The target is a HicA family toxin of a type II toxin-antitoxin system from Actinomycetes, possibly just one domain of the protein. The binder is a nanobody, and its site spans helical surfaces and neighbouring loops.

Target sequence: MPNFPACRGRELLAAVKRLGYTVTRQSGSHRTMEAPGRPRLLFSFHDNAEVPPGLVRKVLVRDIGLDVDTALDILKG

Starting nanobody: EVQLVESGGGLVQPGGSLRLSCAASGRTSSIIVMGWFRQAPGQEREFVALILWRSGSTDYSDSAKGRFTISRDNAKNTVYLQMNSLKPEDTGVYFCAAFGRGEGGDQYWGQGTQVTVSS

The two are predicted to dock like this:
């Protein structure tokens, strides 16, 4: 299984926006992300925070349901 | 910006097939992902399929897997959705979407093409 990189919070946000997600609610560092027909995402990190590899993988593969190669591709942009 | 024009919708019987097309124009070099969403009457828009423009990697909704195929023609800046084994539940307006790299959430939507599956 390929290892996922860590990334900045803004990079993970940009990746999910490429899947059609938008920020629908924001309170401090907490953001609600929604996309039509996809699971709601709740993020609790700032744009410059480091998101560890395990959380990046969980969001893209487990929560959203992308296969690993597609998840890595969307991160690269 | 980016303009998206869908075509190929129509009326088909259950079990039938349609091929949708979506041509992109404008600042197309900014597009990272193209895809299809649909909206049935009285329901919210839902994801159907997407394709990453450079790699060709794809993602499908559960309802689309095995029946629909998304593909691209980079030379024409066009994405296609081949829809086979259509069911009445597939009825709705199909919207093309394009998503860019931009931090502002560059998201572009077409005006939609109607697909009706009825016996």
């Amino acid at each position: 299984m390929p290892n996922f990189p860590a990334c900045r919070g803004r990079e993970l946000l940009a990746a999910v926006k490429r899947l059609g997600y938008t920020v629908t609610r924001q309170s401090g560092s907490h953001r609600t992300m929604e996309a039509p027909g996809r699971p709601r995402l709740l993020f609790s990190f700032h744009d410059n925070a480091e998101v560890p590899p395990g959380l990046v993988r969980k969001v893209l593969v487990r929560d959203i349901g992308l296969d690993v190669d597609t998840a890595l591709d969307i991160l690269k942009g | 910006e980016v303009q998206l024009v869908e075509s190929g919708g129509g009326l088909v019987q259950p079990g039938g097939s349609l091929r949708l097309s979506c041509a992109a124009s404008g600042r197309t070099s900014s597009i990272i992902v193209m895809g299809w969403f649909r909206q049935a009457p009285g329901q919210e828009r839902e994801f159907v399929a997407l394709i990453l423009w450079r790699s060709g990697s794809t993602d499908y909704s559960d309802s689309a897997k095995g029946r629909f195929t998304i593909s691209r023609d980079n030379a024409k800046n066009t994405v296609y959705l081949q829809m086979n084994s259509l069911k009445p539940e597939d009825t709705g307006v199909y919207f093309c979407a394009a998503f860019g790299r931009g931090e502002g959430g560059d998201q572009y939507w077409g005006q939609g093409t109607q697909v009706t599956v009825s016996s």

Residues are numbered sequentially along each chain, without an antibody numbering scheme. All structures and outcomes here are computed, and none has been tested experimentally. Mutations are always in the nanobody, and each variant is built on and compared with the best design so far.

Q: Val33 in CDR1 rests against the target's Arg18, and the backbone of Thr58 in CDR2 hydrogen-bonds to the target's Thr70. What does V33I+T58L do?

A: It gives a far poorer predicted binder, with no reliable placement on the target. Ile may crowd Arg18, or Leu may disturb CDR2; the pair cannot be separated.

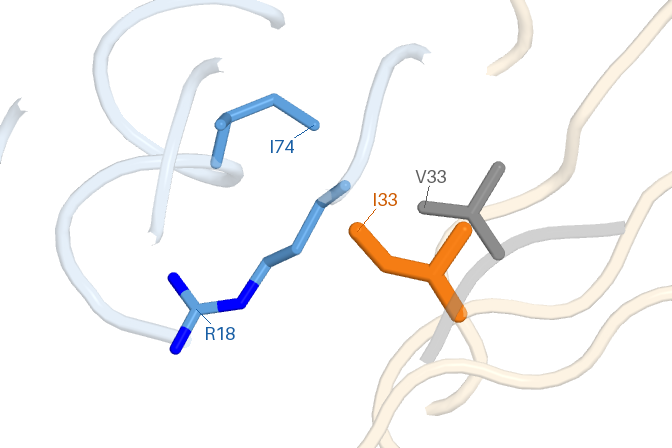
V33I near the target's Arg18 and Ile74, with the old side chain gray, the new one orange and target residues blue. In every panel, a dashed line is a polar contact in that particular model; the text follows the consensus of the predictions, so the two can differ.

Q: In CDR2, Leu52 lies against the target's Asp73 and Ile74, while Arg54 hydrogen-bonds to its Gly77 backbone. How does L52I+R54H fare?

A: The prediction is about level, so the starting design stays. Ile52 keeps both contacts and adds Thr70, while His54 makes no lasting contact. A small gain may offset a small loss.

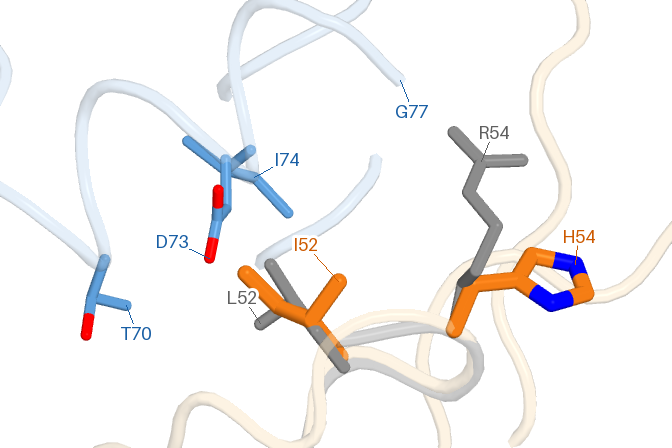
L52I+R54H with the target's Thr70, Asp73, Ile74 and Gly77.

Q: Ser55 in CDR2 hydrogen-bonds to the target's Asp73, and Gly100 in CDR3 grazes its Arg18. What follows from S55A+G100Q?

A: The modelled interface deteriorates sharply. Ala55 touches Asp73 but cannot make the side-chain hydrogen bond, and Gln100 finds no partner. Losing glycine's flexibility may also strain CDR3.

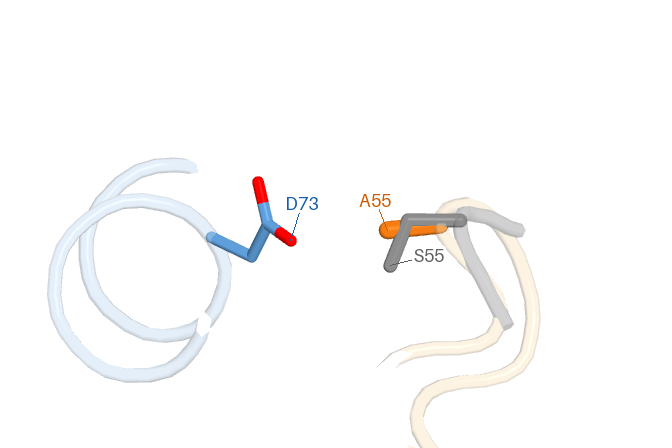
S55A beside the target's Asp73.

Q: Leu50 in CDR2 sits against the target's Leu19, and Arg54 bonds to its Gly77 backbone. What about L50V+R54Q?

A: This variant comes out ahead in the prediction and becomes the best design so far. Val50 only brushes Leu19 and Arg38, Gln54 has no stable contact, and the binder's Ser55 now also presses against Asp73. A smaller residue at 50 may let CDR2 settle, though the contacts do not clearly explain the gain.

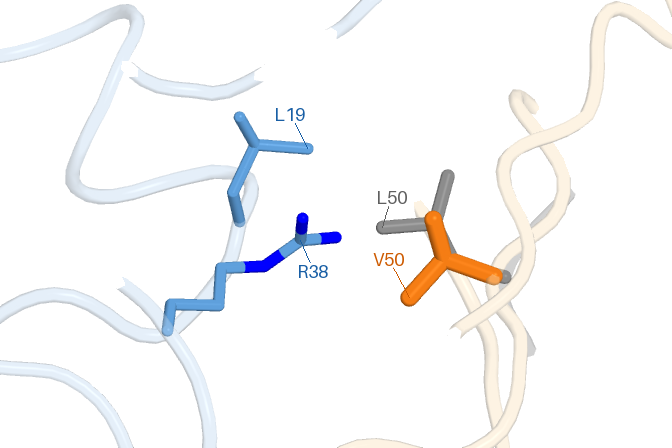
L50V with the target's Leu19 and Arg38.

Q: Val33 still meets the target's Arg18, and Thr58 now only skims its Thr70. How does V33Q+T58S compare?

A: It falls far behind in the prediction, and no dependable binding arrangement emerges. As with Ile, a larger residue at 33 may not fit, but both variants also replace Thr58.

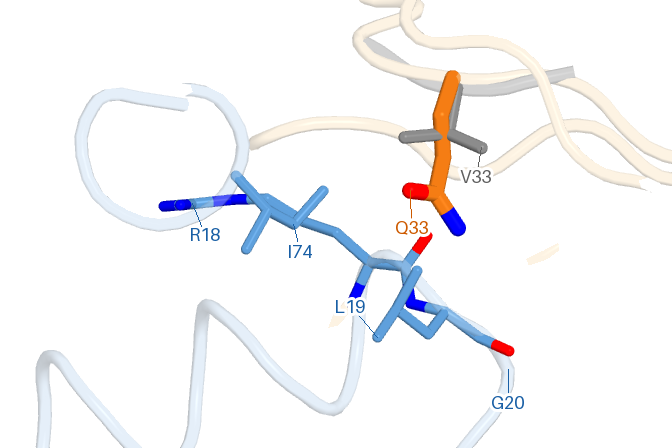
V33Q, laid onto the earlier design's pose, with the target's Arg18, Leu19, Gly20 and Ile74.

Q: Ser57 in CDR2 touches the target's Thr70 and hydrogen-bonds to its Asp73. Arg101 in CDR3 bonds through its backbone to the target's Arg18, despite their like charges, and reaches the Lys76 backbone and Gly77. What does S57G+R101K do?

A: The pair is expected to hurt. Gly57 loses the Asp73 bond, and Lys101 merely grazes Arg18. In the binder's framework, Glu46 gains contact with the target's Pro36 while Phe37 and Arg45 lose it. The lost hydrogen bonds are a likely cost.

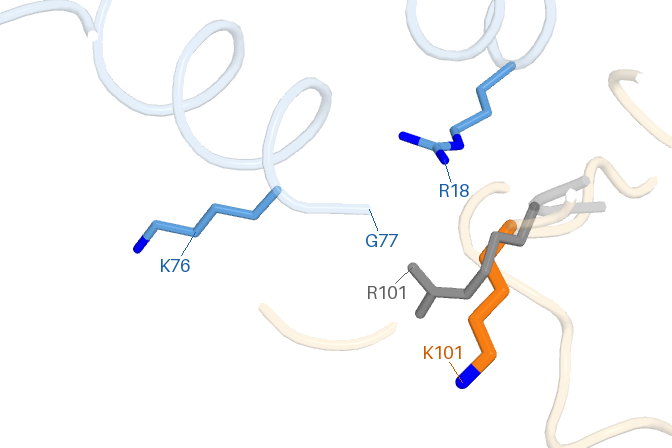
R101K with the target's Arg18, Lys76 and Gly77.

Q: Gly100 lightly touches the target's Arg18, while Arg101 engages Arg18, Lys76 and Gly77. What happens with G100E+R101N?

A: The result is a much poorer predicted binder. Asn101 hydrogen-bonds to Arg18 but loses the other two contacts, and Glu100 forms no salt bridge. Friendlier charges seem not to make up for arginine's reach or glycine's flexibility.

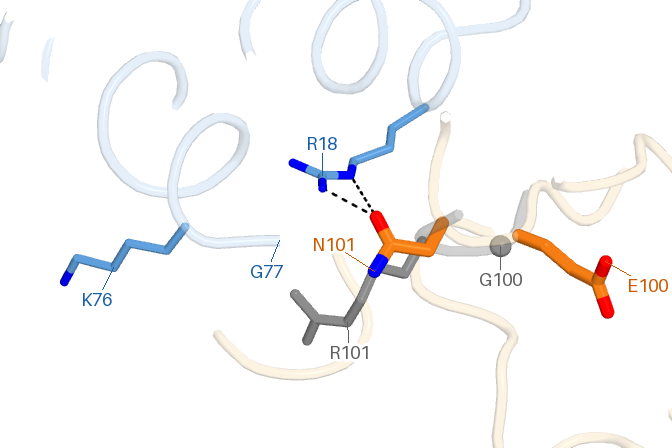
G100E+R101N with the target's Arg18, Lys76 and Gly77.

Q: Val33 contacts the target's Arg18, and Ser55 both touches and hydrogen-bonds to its Asp73. How does V33T+S55Y fare?

A: The modelled interface improves, and both mutations are carried forward. Thr33, about the size of Val, hydrogen-bonds to the Arg18 backbone. Tyr55 gives up the Asp73 bond but lies across Asp73 and Lys76. Either could supply the gain, which comes despite the binder's Glu103 losing its bonds to the target's Arg10 and Lys17.

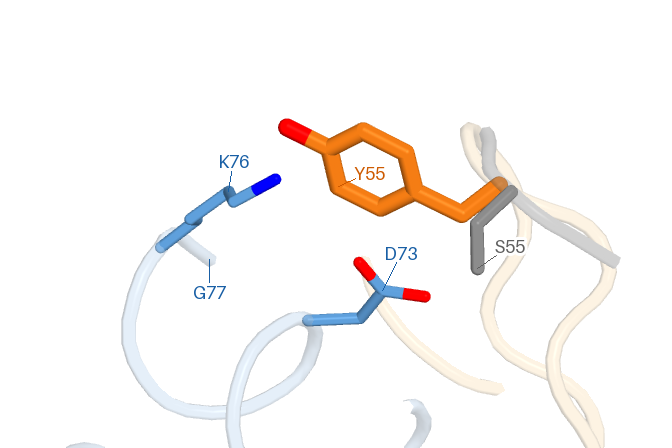
S55Y with the target's Asp73, Lys76 and Gly77.

Q: Val50 makes faint contact with the target's Leu19 and Arg38, as Gly100 does with its Arg18. What comes of V50L+G100P?

A: This variant comes out behind in the prediction. Leu50 regains firm contact with Leu19 and Pro100 stays marginal, while the binder's Gln107 loses its bond to the target's Tyr21 backbone. Leu may be too bulky here, or proline may constrain CDR3.

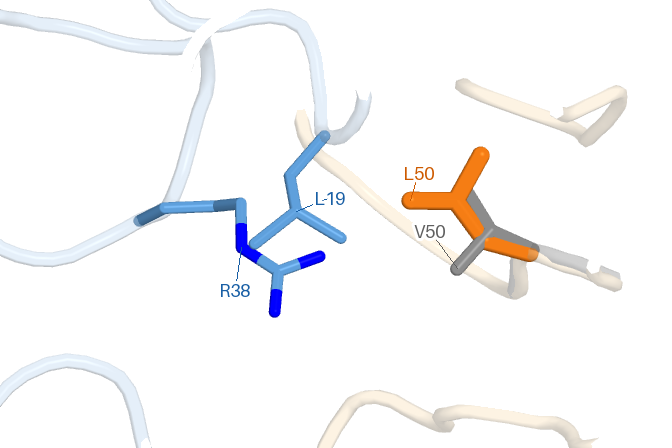
V50L with the target's Leu19 and Arg38.

Q: Asp59 in CDR2 forms a salt bridge with the target's Arg38 and touches its Leu66, and Gly100 skims its Arg18. What does D59Y+G100A do?

A: It is expected to hurt badly, and the nanobody can no longer be placed with confidence. Tyr removes the charge that paired with Arg38, a plausible cause, although losing Gly100 may contribute.

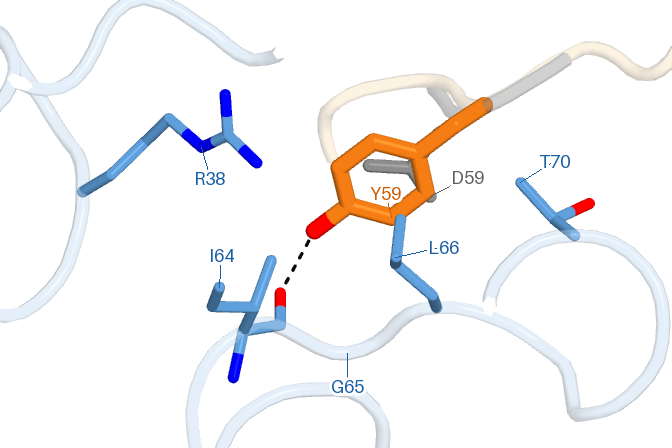
D59Y with the target's Arg38, Ile64, Gly65, Leu66 and Thr70.

Q: Leu52 rests on the target's Asp73 and Ile74, and Glu103 in CDR3 brushes its Ala14 and Lys17. How does L52K+E103L compare?

A: The modelled interface deteriorates greatly. Lys52 keeps both contacts and adds a salt bridge to Asp73 and bonds to the Asp73 and Gly77 backbones. Leu103 reaches Arg10 and Lys17, but the binder's Tyr55 loses Lys76. Burying a charge beside Ile74, or removing an acid near basic residues, may outweigh the new bonds.

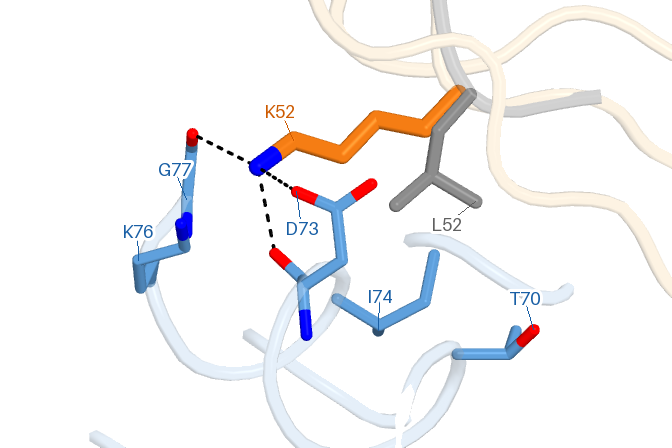
L52K with the target's Thr70, Asp73, Ile74, Lys76 and Gly77.

Q: Tyr55 covers the target's Asp73 and Lys76, and Gly102 in CDR3 grazes its Ala14 and Lys17. What about Y55W+G102K?

A: This is a far poorer predicted binder. Trp55 keeps both contacts and bonds to the Gly77 backbone, but Lys102 finds no partner and the binder's Arg101 loses its backbone bond to Arg18. That suggests trouble in CDR3, without clearing Trp.

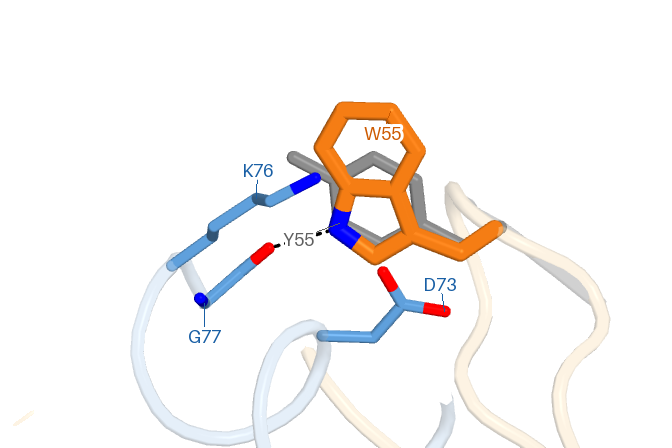
Y55W with the target's Asp73, Lys76 and Gly77.

Q: Ile32 in CDR1 lies against the target's Arg18 and Gly77, and Gly102 sits just within reach of its Ala14 and Lys17. What follows from I32L+G102R?

A: The variant falls behind in the prediction. Leu32 keeps the same partners, Arg102 has no lasting one, and Arg101 again loses its bond to Arg18. A long, positive side chain at 102 may unsettle the loop beside this basic helix.

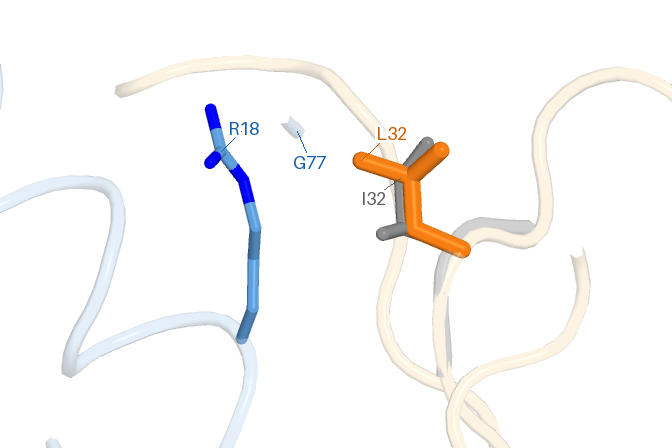
I32L with the target's Arg18 and Gly77.

Q: Leu52 touches the target's Asp73 and Ile74, and the Arg101 backbone bonds to its Arg18. What does L52F+R101G do?

A: A large loss is predicted. Phe52 contacts Leu19, Thr70 and Ile74 but leaves Asp73, and Gly101 disengages. The binder's Glu103 regains its bonds to Arg10 and Lys17, to no avail. The ring may be too large, or CDR3 may need Arg101 to hold its position.

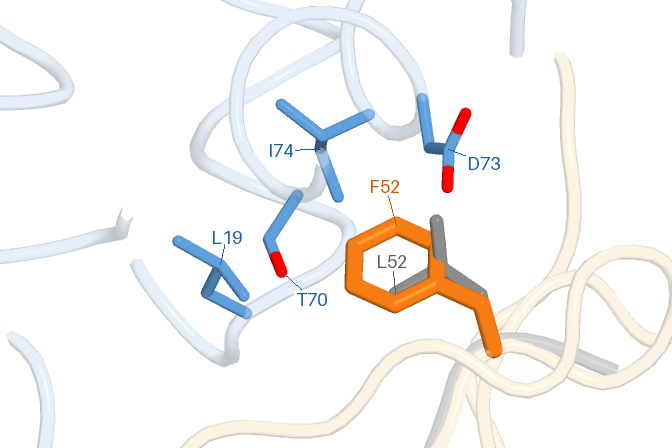
L52F with the target's Leu19, Thr70, Asp73 and Ile74.

Q: Phe99 in CDR3 spreads over the target's Arg18, Leu19 and Gly20, while Glu103 skims its Ala14 and Lys17. How does F99I+E103F fare?

A: It comes out far behind in the prediction. Ile99 reaches only Arg18, Phe103 makes no stable contact, and the binder's Ile32, Arg45 and Arg101 each lose an interaction. A flat ring at 99 probably covers this helix end better than a branched chain, though the loss of Glu103 may also count.

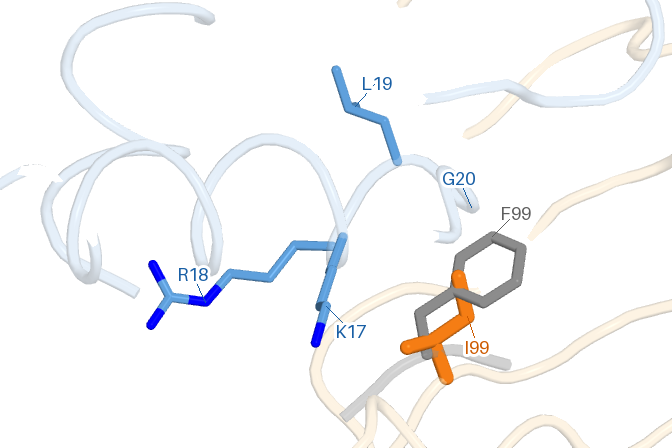
F99I with the target's Lys17, Arg18, Leu19 and Gly20.

Q: Leu52 contacts the target's Asp73 and Ile74, and Gln54 grazes its Gly77. What happens with L52I+Q54R?

A: This is a better predicted binder, and it becomes the best design so far. Ile52 and Arg54 keep the same contacts, while the binder's Thr33 now also nestles against Arg18. A subtly closer fit is possible, but the contacts explain little. Since Ile52 paired with His54 changed nothing earlier, it cannot take sole credit.

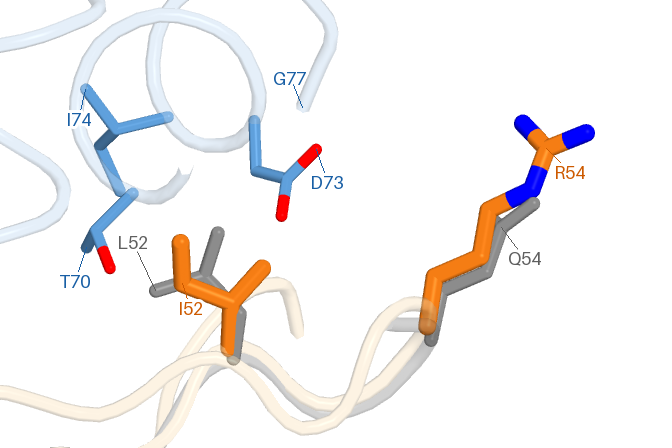
L52I+Q54R with the target's Thr70, Asp73, Ile74 and Gly77.

Q: Arg54 lightly touches the target's Gly77, and Arg101 bonds through its backbone to the target's Arg18. What does R54Y+R101W do?

A: The modelled interface deteriorates markedly. Neither ring holds a contact, the binder's Tyr55 loses a bond to the Gly77 backbone, and its Gln107 no longer rests against Gly20. Every variant replacing Arg101 has done worse, which suggests it matters, though it is never changed alone.

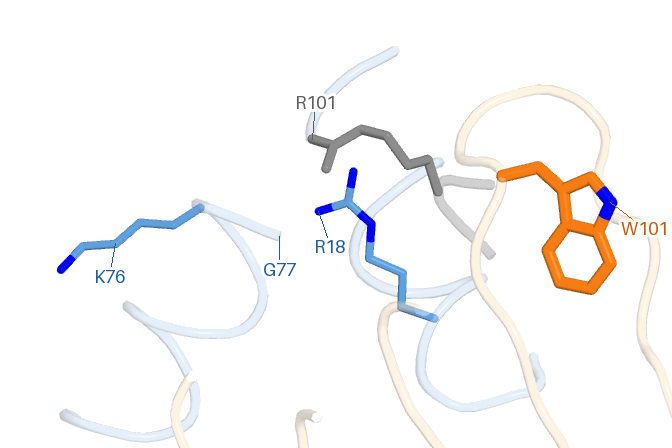
R101W with the target's Arg18, Lys76 and Gly77.

Q: Thr33 lies against the target's Arg18 and bonds to its backbone, while Val50 brushes the target's Leu19 and Arg38. How does T33S+V50T compare?

A: The pair is expected to hurt. Ser33 keeps the bond but loses the close contact, and Thr50 hydrogen-bonds to Arg38. Threonine's methyl group may be useful at 33, or a hydroxyl at 50 may suit nonpolar Leu19 poorly.

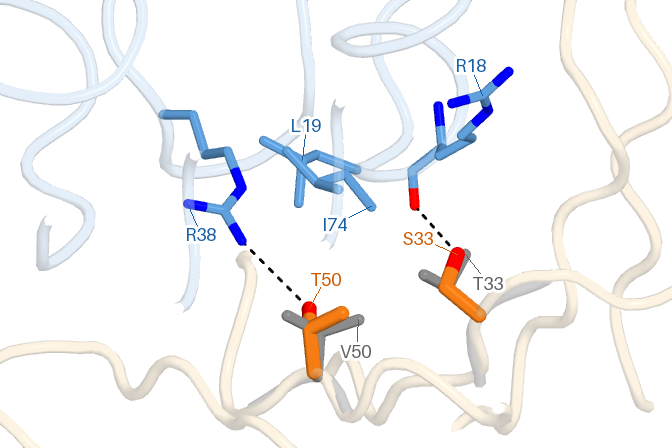
T33S+V50T with the target's Arg18, Leu19, Arg38 and Ile74.

The best design overall carries V33T+L50V+L52I+S55Y, with Arg54 restored. It is a far better predicted binder than the start, and its interface is modelled with confidence.

Final nanobody: EVQLVESGGGLVQPGGSLRLSCAASGRTSSIITMGWFRQAPGQEREFVAVIIWRYGSTDYSDSAKGRFTISRDNAKNTVYLQMNSLKPEDTGVYFCAAFGRGEGGDQYWGQGTQVTVSS

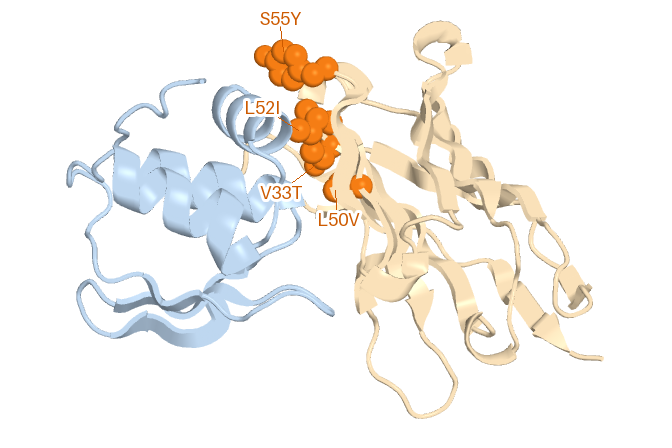
The final complex, with the target pale blue, the binder pale orange and side chains that differ from the start as orange spheres.

Mutations always came in pairs, so single-position preferences are inferences. Around the target's Arg18, Leu19 and Gly20, the predictions favor a compact hydroxyl-bearing Thr33, an aromatic Phe99 and Arg101, supported by Ile32 and Gln107. Along the target's Thr70 to Gly77, they favor a medium-sized aliphatic Ile52, a Tyr55 ring over Asp73 and Lys76, and hydrogen bonds from Ser57 and the Thr58 backbone. Position 50 does best small and nonpolar. The binder's acidic Asp59 pairs with the target's Arg38, while framework Phe37, Arg45 and Phe47, never varied, hold the target's Pro36.

The predictions argue against larger side chains at 33, charge or a ring at 52, hydrophobic residues at 103, and replacing Asp59, Arg101 or the glycines at 100 and 102. They favor a snug fit and an undisturbed CDR3, since several variants that gain hydrogen bonds or salt bridges still come out behind.